# Mutating a nanobody against a bacterial DUF4286 family protein

The target, a DUF4286 family protein from bacteria: MSTVYEVDLDLDAAIAEDYLAWLREHVAEILALPGFVDAQIQAVRDPAPASDRVRLCVSYRLDGPASLEAYLRDHAPRLRAQGMERFGGRFSASRRVMDILPR

The starting nanobody, numbered sequentially along the chain: QVQLQESGGGLVQAGGSLRLSCAASGSNLSIRSMGWYRQAPGKQRELVAVISDEDTYYADSVKGRFTISRDNAKNTVYLQMDSLRPEDTAVYYCNAVVSGPLFRRYWGQGTQVTVSS

Predicted starting complex, target first:
């Protein structure tokens, strides 16, 4: 209900089309795990990336921080390995965790 | 929107087998993954298996006994459950993740599986 897990992706533009096709499947696999509610893939418009880069943000909404902790413990290593195996060296990721404030 | 209809549940003796099915229907179906959860009385709902174009995943408690598969032409996922044990007794829920501007997950109503000693 109240936790957002955000993954900011900086991609070599040369791999971006292939990465995005894979990312849609990857996001759907993650969203099927316990505690995930929905997800969205966003392209960063501003600040504009350099012409040889593409920036994406994946926002996952979870029912609470305990579910995210379980995901990070039980699933994240294998799921992060998928991206590294396919695209290692041509992307980087950073992450942050936020709470959804009441009205 | 997406509707999920489970079938195939029932009563079976320990050591037996069941095959669950879940058919997805609705408009604009872009199903990226499907899967199964279960909930035994007094327990939390737990993930059993997930299938996507990328991979399959099984909970440790069912590896080697359960097999998830799907028929993309029919938007249907199956769970073949072999070597059933009394601790597999639960309501089994189908789950689907649909892509769009927002990735969403949908649930079925559940089907009861009862494994007797």
């Amino acid at each position: 209900m109240s936790t957002v897990y955000e993954v900011d992706l900086d991609l070599d533009a040369a791999i971006a089309e292939d990465y995005l096709a894979w990312l849609r499947e990857h996001v759907a696999e993650i969203l099927a795990l316990p505690g995930f509610v929905d997800a969205q893939i966003q392209a960063v418009r501003d600040p504009a990336p350099a012409s040889d880069r593409v920036r994406l943000c994946v926002s996952y909404r979870l029912d609470g921080p305990a579910s995210l902790e379980a995901y990070l413990r039980d699933h994240a290593p294998r799921l992060r390995a998928q991206g590294m195996e396919r695209f290692g060296g041509r992307f980087s990721a950073s992450r942050r965790v936020m709470d959804i404030l009441p009205r | 929107q997406v509707q999920l209809q489970e079938s195939g549940g029932g009563l079976v003796q320990a050591g037996g087998s069941l095959r669950l099915s879940c058919a997805a229907s609705g408009s604009n179906l872009s199903i990226r993954s499907m899967g199964w959860y279960r909930q035994a009385p007094g327990k939390q709902r737990e993930l059993v298996a997930v299938i996507s174009d990328e991979d399959t995943y099984y909970a440790d408690s069912v590896k080697g006994r359960f097999t998830i598969s799907r028929d993309n032409a029919k938007n249907t996922v199956y769970l073949q459950m072999d070597s059933l044990r009394p601790e597999d007794t639960a309501v089994y829920y189908c789950n689907a993740v649909v892509s769009g501007p927002l990735f969403r997950r949908y649930w079925g109503q559940g089907t009861q599986v009862t494994v007797s000693s």

Nothing here was measured in an experiment; all structures and binding effects are computational predictions.

## R105Q

In the binder's CDR3, R105 hydrogen-bonded to the target backbone at L31, A32, L33 and F36, where a helix runs into a loop. The R105Q variant was predicted to keep about the strength of the parent sequence, and the mutation was not retained.

Glutamine still bonded to the backbone of L31 and F36 and rested against L31. A neutral hydrogen-bond donor could apparently do much of arginine's job.

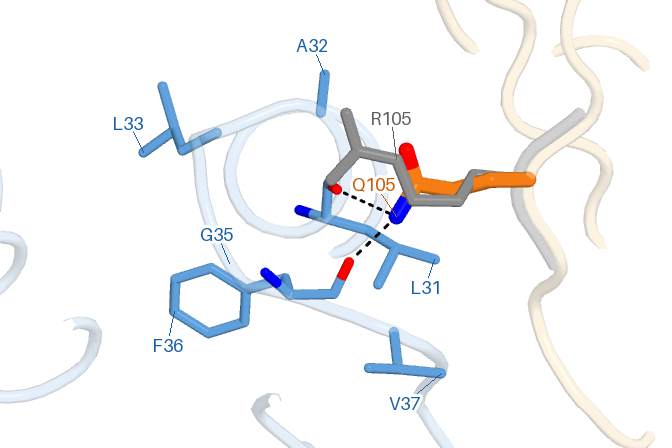
R105Q beside target residues L31, A32, L33 and F36, with the old side chain gray, the new one orange and the target blue. Only one of the repeated predictions is pictured each time, with dashes for its possible hydrogen bonds; the discussion ignores those that don't recur across predictions.

## S33T

S33, in the binder's CDR1, sat against target A28 and hydrogen-bonded to its backbone. Once S33T was made, the modelled interaction was strengthened, and this variant became the parent sequence.

Threonine kept both contacts and also reached target E29, while binder S52 gained packing and a hydrogen bond with E29. The extra methyl group probably improved the fit against the helix.

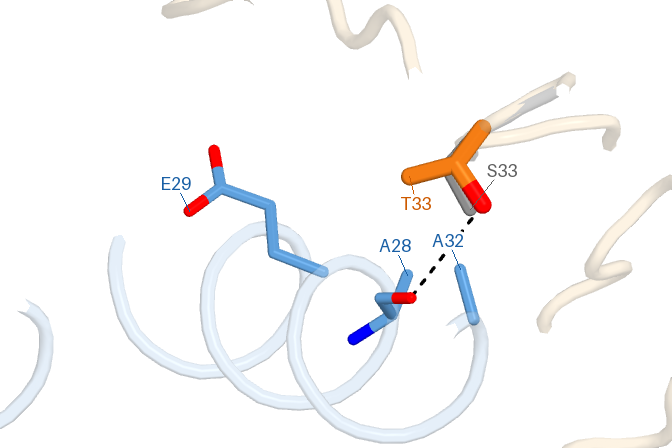
S33T with target residues A28, E29 and A32.

## Y57I

The binder's CDR2 residue Y57 lay against target H75 and R78. When the binder took on Y57I, its predicted engagement was roughly preserved, and the parent sequence stayed unchanged.

Isoleucine touched only R78, but binder D55 formed a salt bridge with that arginine, which may have offset the lost H75 contact.

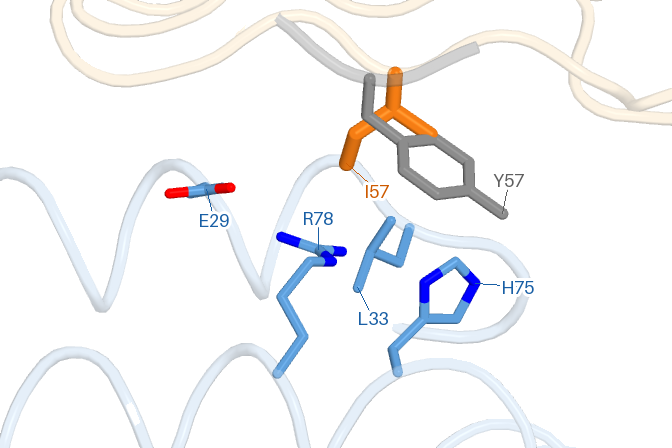
Y57I with target residues E29, L33, H75 and R78.

## R105G

R105G removed the CDR3 side chain that bonded to the target backbone and leaned on target L31 and A32. It left the binder's computed hold far looser than that of the parent sequence and was discarded.

The variant could not be placed reliably on the target. Since glutamine had been tolerated, the likely problem was the loss of side-chain hydrogen bonds and packing, perhaps compounded by glycine's flexibility.

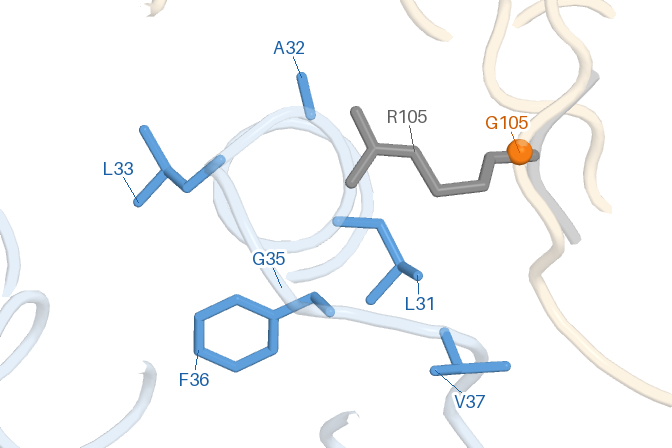
R105G with target residues L31, A32, L33 and F36.

## Y57D

Y57D replaced the binder's ring against target H75 and R78 with a short, negatively charged side chain. As a result, predicted affinity decreased sharply, so tyrosine stayed.

Aspartate made a salt bridge with R78, but the ring's packing was gone. Binder V50 also lost target A32, and binder S52 lost target E29. The new charge pair seemed a poor substitute for a bulky, largely nonpolar surface.

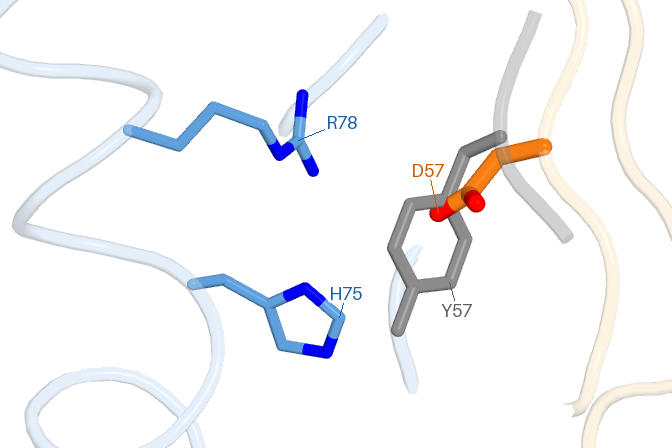
Y57D with target residues H75 and R78.

## S52G

In the binder's CDR2, S52 touched target E29 and hydrogen-bonded to it. Predicted binding strength for the S52G variant was higher than for the parent sequence, and the mutation was carried forward alongside S33T.

Glycine only grazed E29, and binder T33 lost its hydrogen bond to target A28, while binder D53 gained packing against target E25. These contacts do not readily explain the gain. Glycine may have let the loop settle more comfortably against the helix.

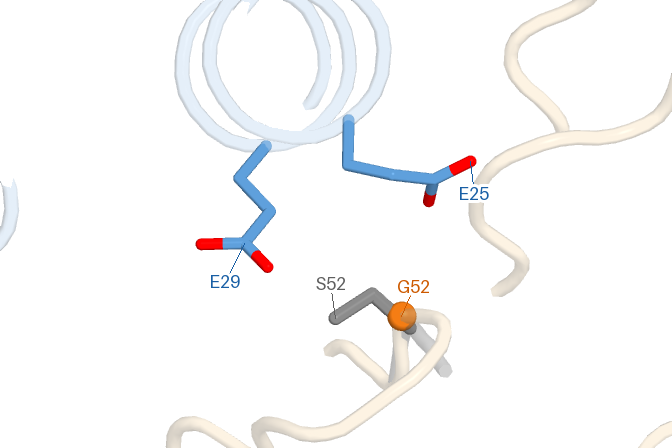
S52G with target residues E25 and E29.

## T33Y and F103W

This variant enlarged two binder residues. T33 touched target A28 and E29, while F103 in CDR3 nestled among helix residues R24, V27 and A28 and strand residues A39 and I41 of the target. With T33Y and F103W, the modelled interaction lost a great deal of strength against the parent sequence, and neither was kept.

Both residues held their contacts, with Y33 adding target A32 and W103 adding target L31. Binder R105 gained a backbone bond to target V37, but binder V50 lost A32 and framework Y37 lost its bond to target L33. The added bulk may have shifted the binder, though neither mutation can be blamed individually.

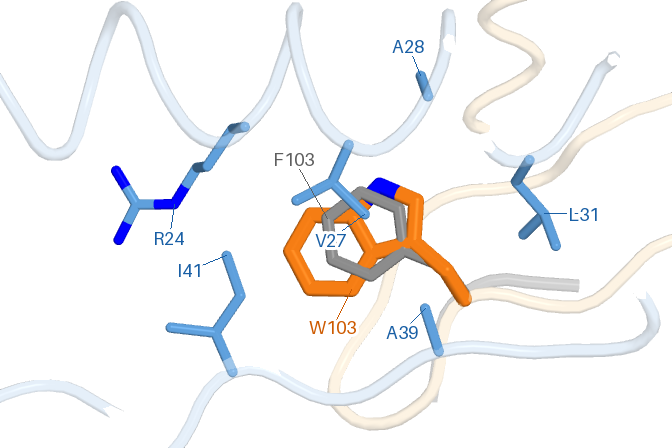
F103W with target residues R24, V27, A28, L31, A39 and I41.

## F103T

Besides filling the space between the target's helix and strand, binder F103 made a backbone-to-backbone hydrogen bond with target A39. Once F103T was made, the predicted interaction was severely undermined, and phenylalanine remained.

No dependable bound arrangement emerged. Threonine is small and polar, and probably could not replace the ring's broad hydrophobic contact.

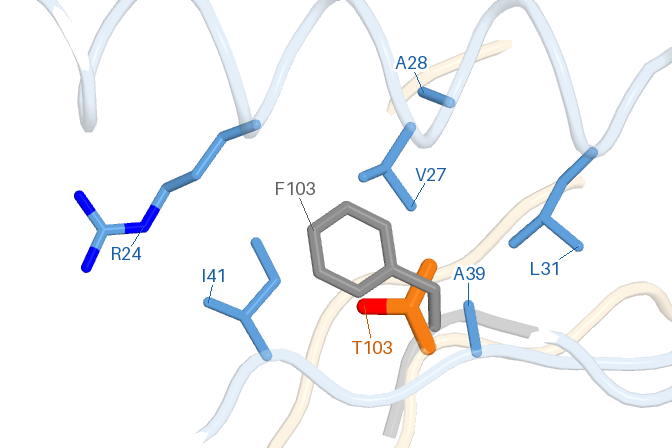
F103T with target residues R24, V27, A28, L31, A39 and I41.

## S99E and R105K

In the binder's CDR3, S99 had no consistent contact with the target, while R105 bonded to the target backbone at L31, A32, L33 and F36. When the binder took on S99E and R105K, its predicted engagement was enhanced, and both joined the parent sequence.

E99 lay against target R24 and formed a salt bridge with it. K105 kept the backbone bonds to L31, L33 and F36 and still touched A32. The salt bridge is a plausible source of the gain, but this variant did not separate the two mutations.

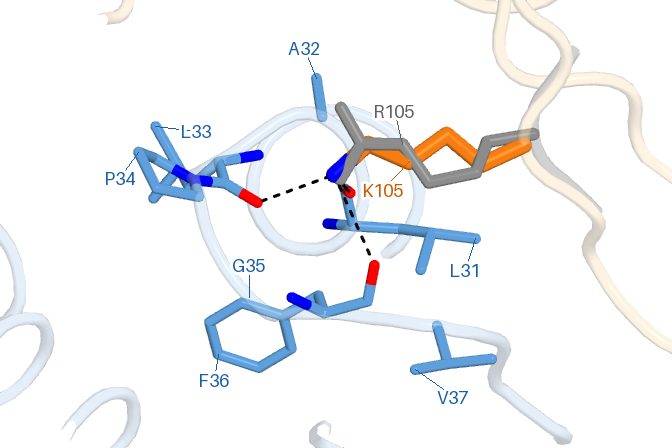
R105K with target residues L31, A32, L33 and F36.

## G52E

Binder G52 now made only glancing contact with target E25 and E29. G52E left the computed hold looser than that of the parent sequence, so glycine stayed.

Glutamate reached E25 but brought its negative charge close to E29. Binder T33 lost its contact with E29, and binder D53 its packing against E25. Repulsion and crowding on this acidic stretch of helix were the likely causes.

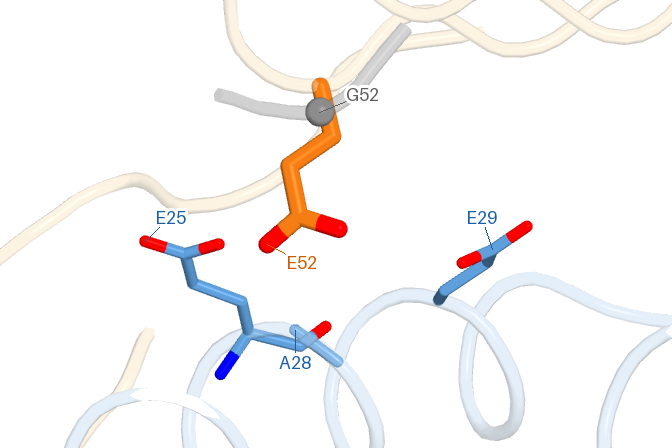
G52E with target residues E25, A28 and E29.

## Y57F

Y57F removed just the hydroxyl from the binder's ring beside target H75 and R78. Predicted affinity held about level, and the parent sequence kept its tyrosine.

Phenylalanine touched the same residues, although binder E54 lost its salt bridge with target R86. The hydroxyl appeared to matter little, in line with the isoleucine result.

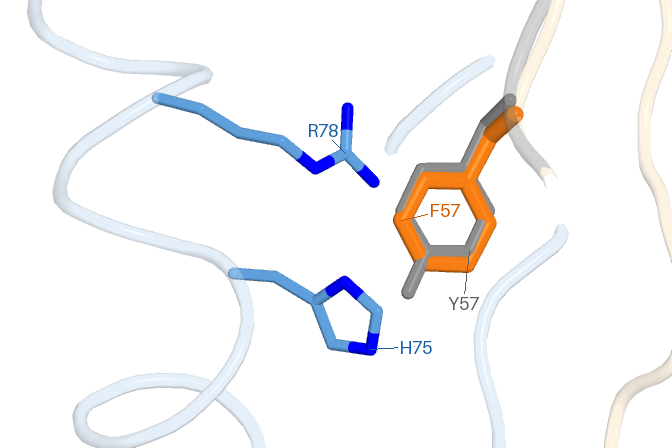
Y57F with target residues H75 and R78.

## V97L

V97, in the binder's CDR3, sat against A28, L31 and A32 on the target helix. Computed binding strength for the V97L variant was far lower than for the parent sequence, and the mutation was dropped.

Leucine kept A28 and L31 but lost A32, and binder T33 came away from target A28 and E29. Binder F103 gained contact with L31, while binder R104 formed a salt bridge with target D38 but also approached the like-charged target R61. The longer side chain probably pushed the binder out of its close fit against the helix.

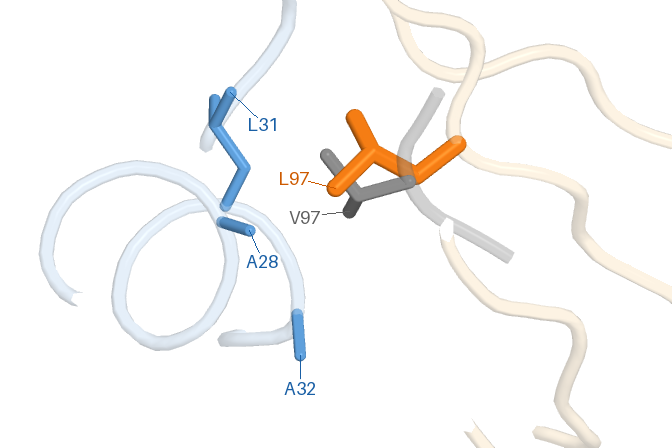
V97L with target residues A28, L31 and A32.

## Y57S

Y57S put a small polar residue where the binder's ring met target H75 and R78. The modelled interaction lost much of its strength against the parent sequence, and the variant was set aside.

Serine made no lasting target contact. Binder T33 lost target E29, although binder R32 gained packing against target E25. With isoleucine and phenylalanine tolerated and aspartate and serine costly, position 57 appeared to need hydrophobic bulk.

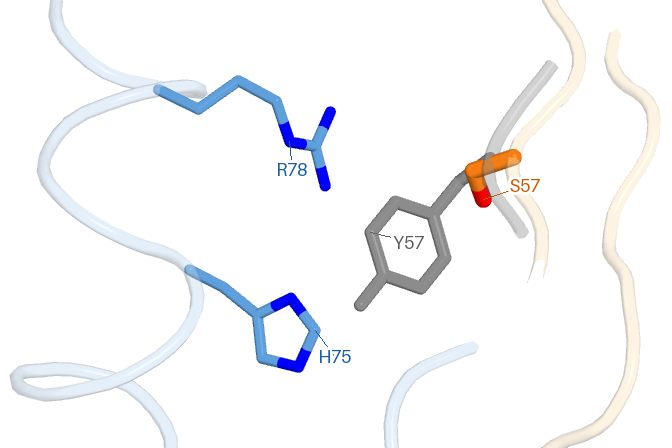
Y57S with target residues H75 and R78.

## D55L

D55, in the binder's CDR2, held its negative charge near target E29. Once D55L was made, the predicted interaction was weakened, and aspartate was retained.

Leucine removed the like-charge pairing and settled against E29, so the contacts do not explain the loss. Aspartate may have supported the loop's shape or better suited its polar surroundings.

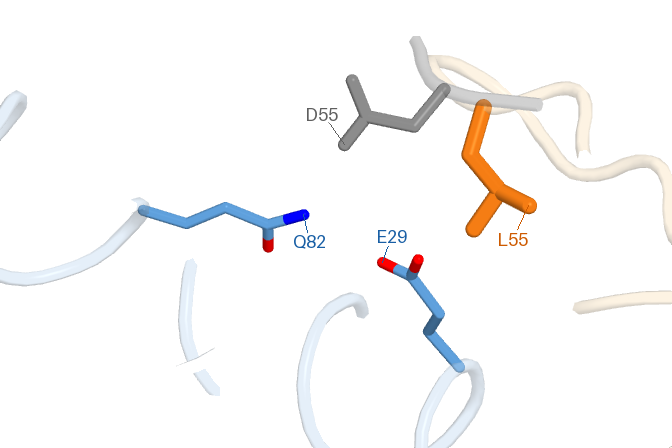
D55L with target residues E29 and Q82.

## D55E and E99V

D55E lengthened the binder's acidic side chain near target E29, and E99V replaced its salt-bridge partner for target R24. When the binder took on both, its predicted engagement was impaired, and the parent sequence stood.

E55 remained near E29 and gained a hydrogen bond to target Q82. V99 only brushed target R24 and A28. Losing the salt bridge would fit the earlier gain with S99E and R105K, but position 99 changed with a partner both times, so its role stayed an inference.

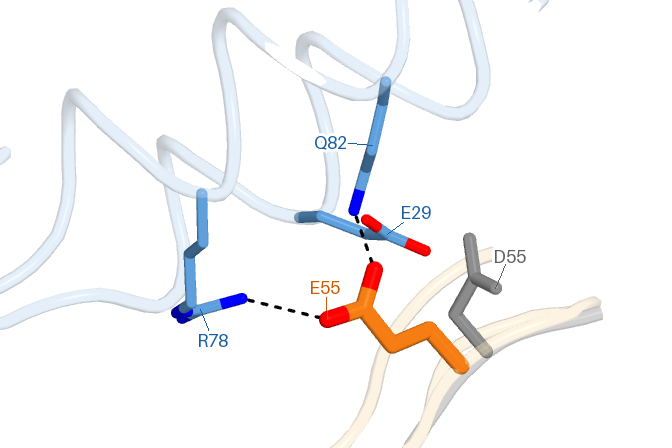
D55E with target residues E29, R78 and Q82.

## R32N

The binder's CDR1 residue R32 rested on target R24 and A28, placing two positive charges close together. R32N left the modelled hold looser than that of the parent sequence and was not adopted.

Asparagine kept A28 and hydrogen-bonded to target E25, but no longer touched R24. Binder T33, D55 and L102 gained contacts with target E29, Q82 and Q40, respectively. The contacts offer no clear explanation, though arginine's packing may have been worth more than its charge cost.

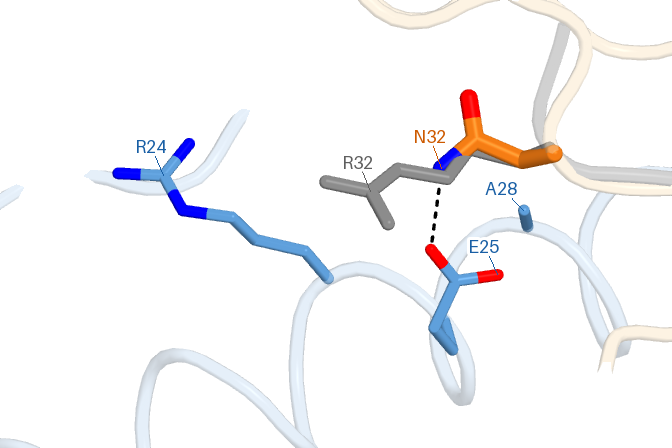
R32N with target residues R24, E25 and A28.

## S33T, S52G, S99E and R105K together

The best design carried these four mutations and was predicted to bind far better than the starting nanobody, with a confidently modelled interface.

Its sequence: QVQLQESGGGLVQAGGSLRLSCAASGSNLSIRTMGWYRQAPGKQRELVAVIGDEDTYYADSVKGRFTISRDNAKNTVYLQMDSLRPEDTAVYYCNAVVEGPLFRKYWGQGTQVTVSS

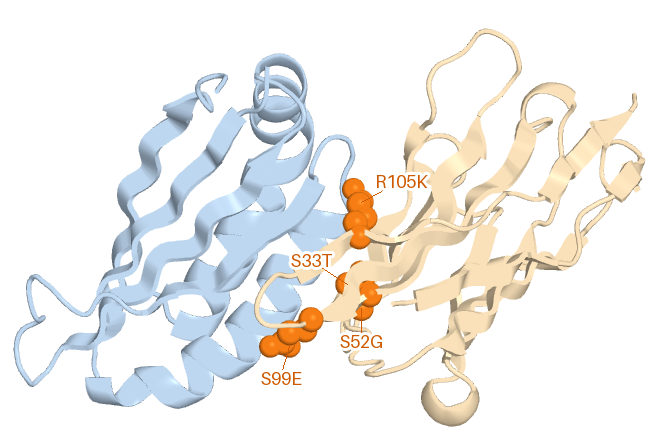
The final complex, with the target pale blue, the binder pale orange and the side chains that differ from the start as orange spheres.

## What this target wants from a binder

The predictions favored a close fit against the target helix from R24 to A32 and the loop and strand that follow it. Much of that fit came from the binder's CDR3: phenylalanine at 103 between helix and strand, a compact valine at 97, and a long hydrogen-bond donor at 105, where arginine, glutamine and lysine all served. Glutamate at 99, opposite target R24, probably helped, although it was never changed alone.

In the binder's other loops, the predictions favored threonine at 33, glycine at 52 beside target E25 and E29, and a bulky hydrophobic or aromatic residue at 57 against target R78. Binder R32 and D55 fared better than the replacements tried, despite their like-charged neighbors.

The changes to avoid were small residues at binder positions 57, 103 and 105, leucine at 97, glutamate at 52, and enlarging 33 and 103 together. An extra contact or salt bridge did not rescue predicted binding when the existing packing was disturbed.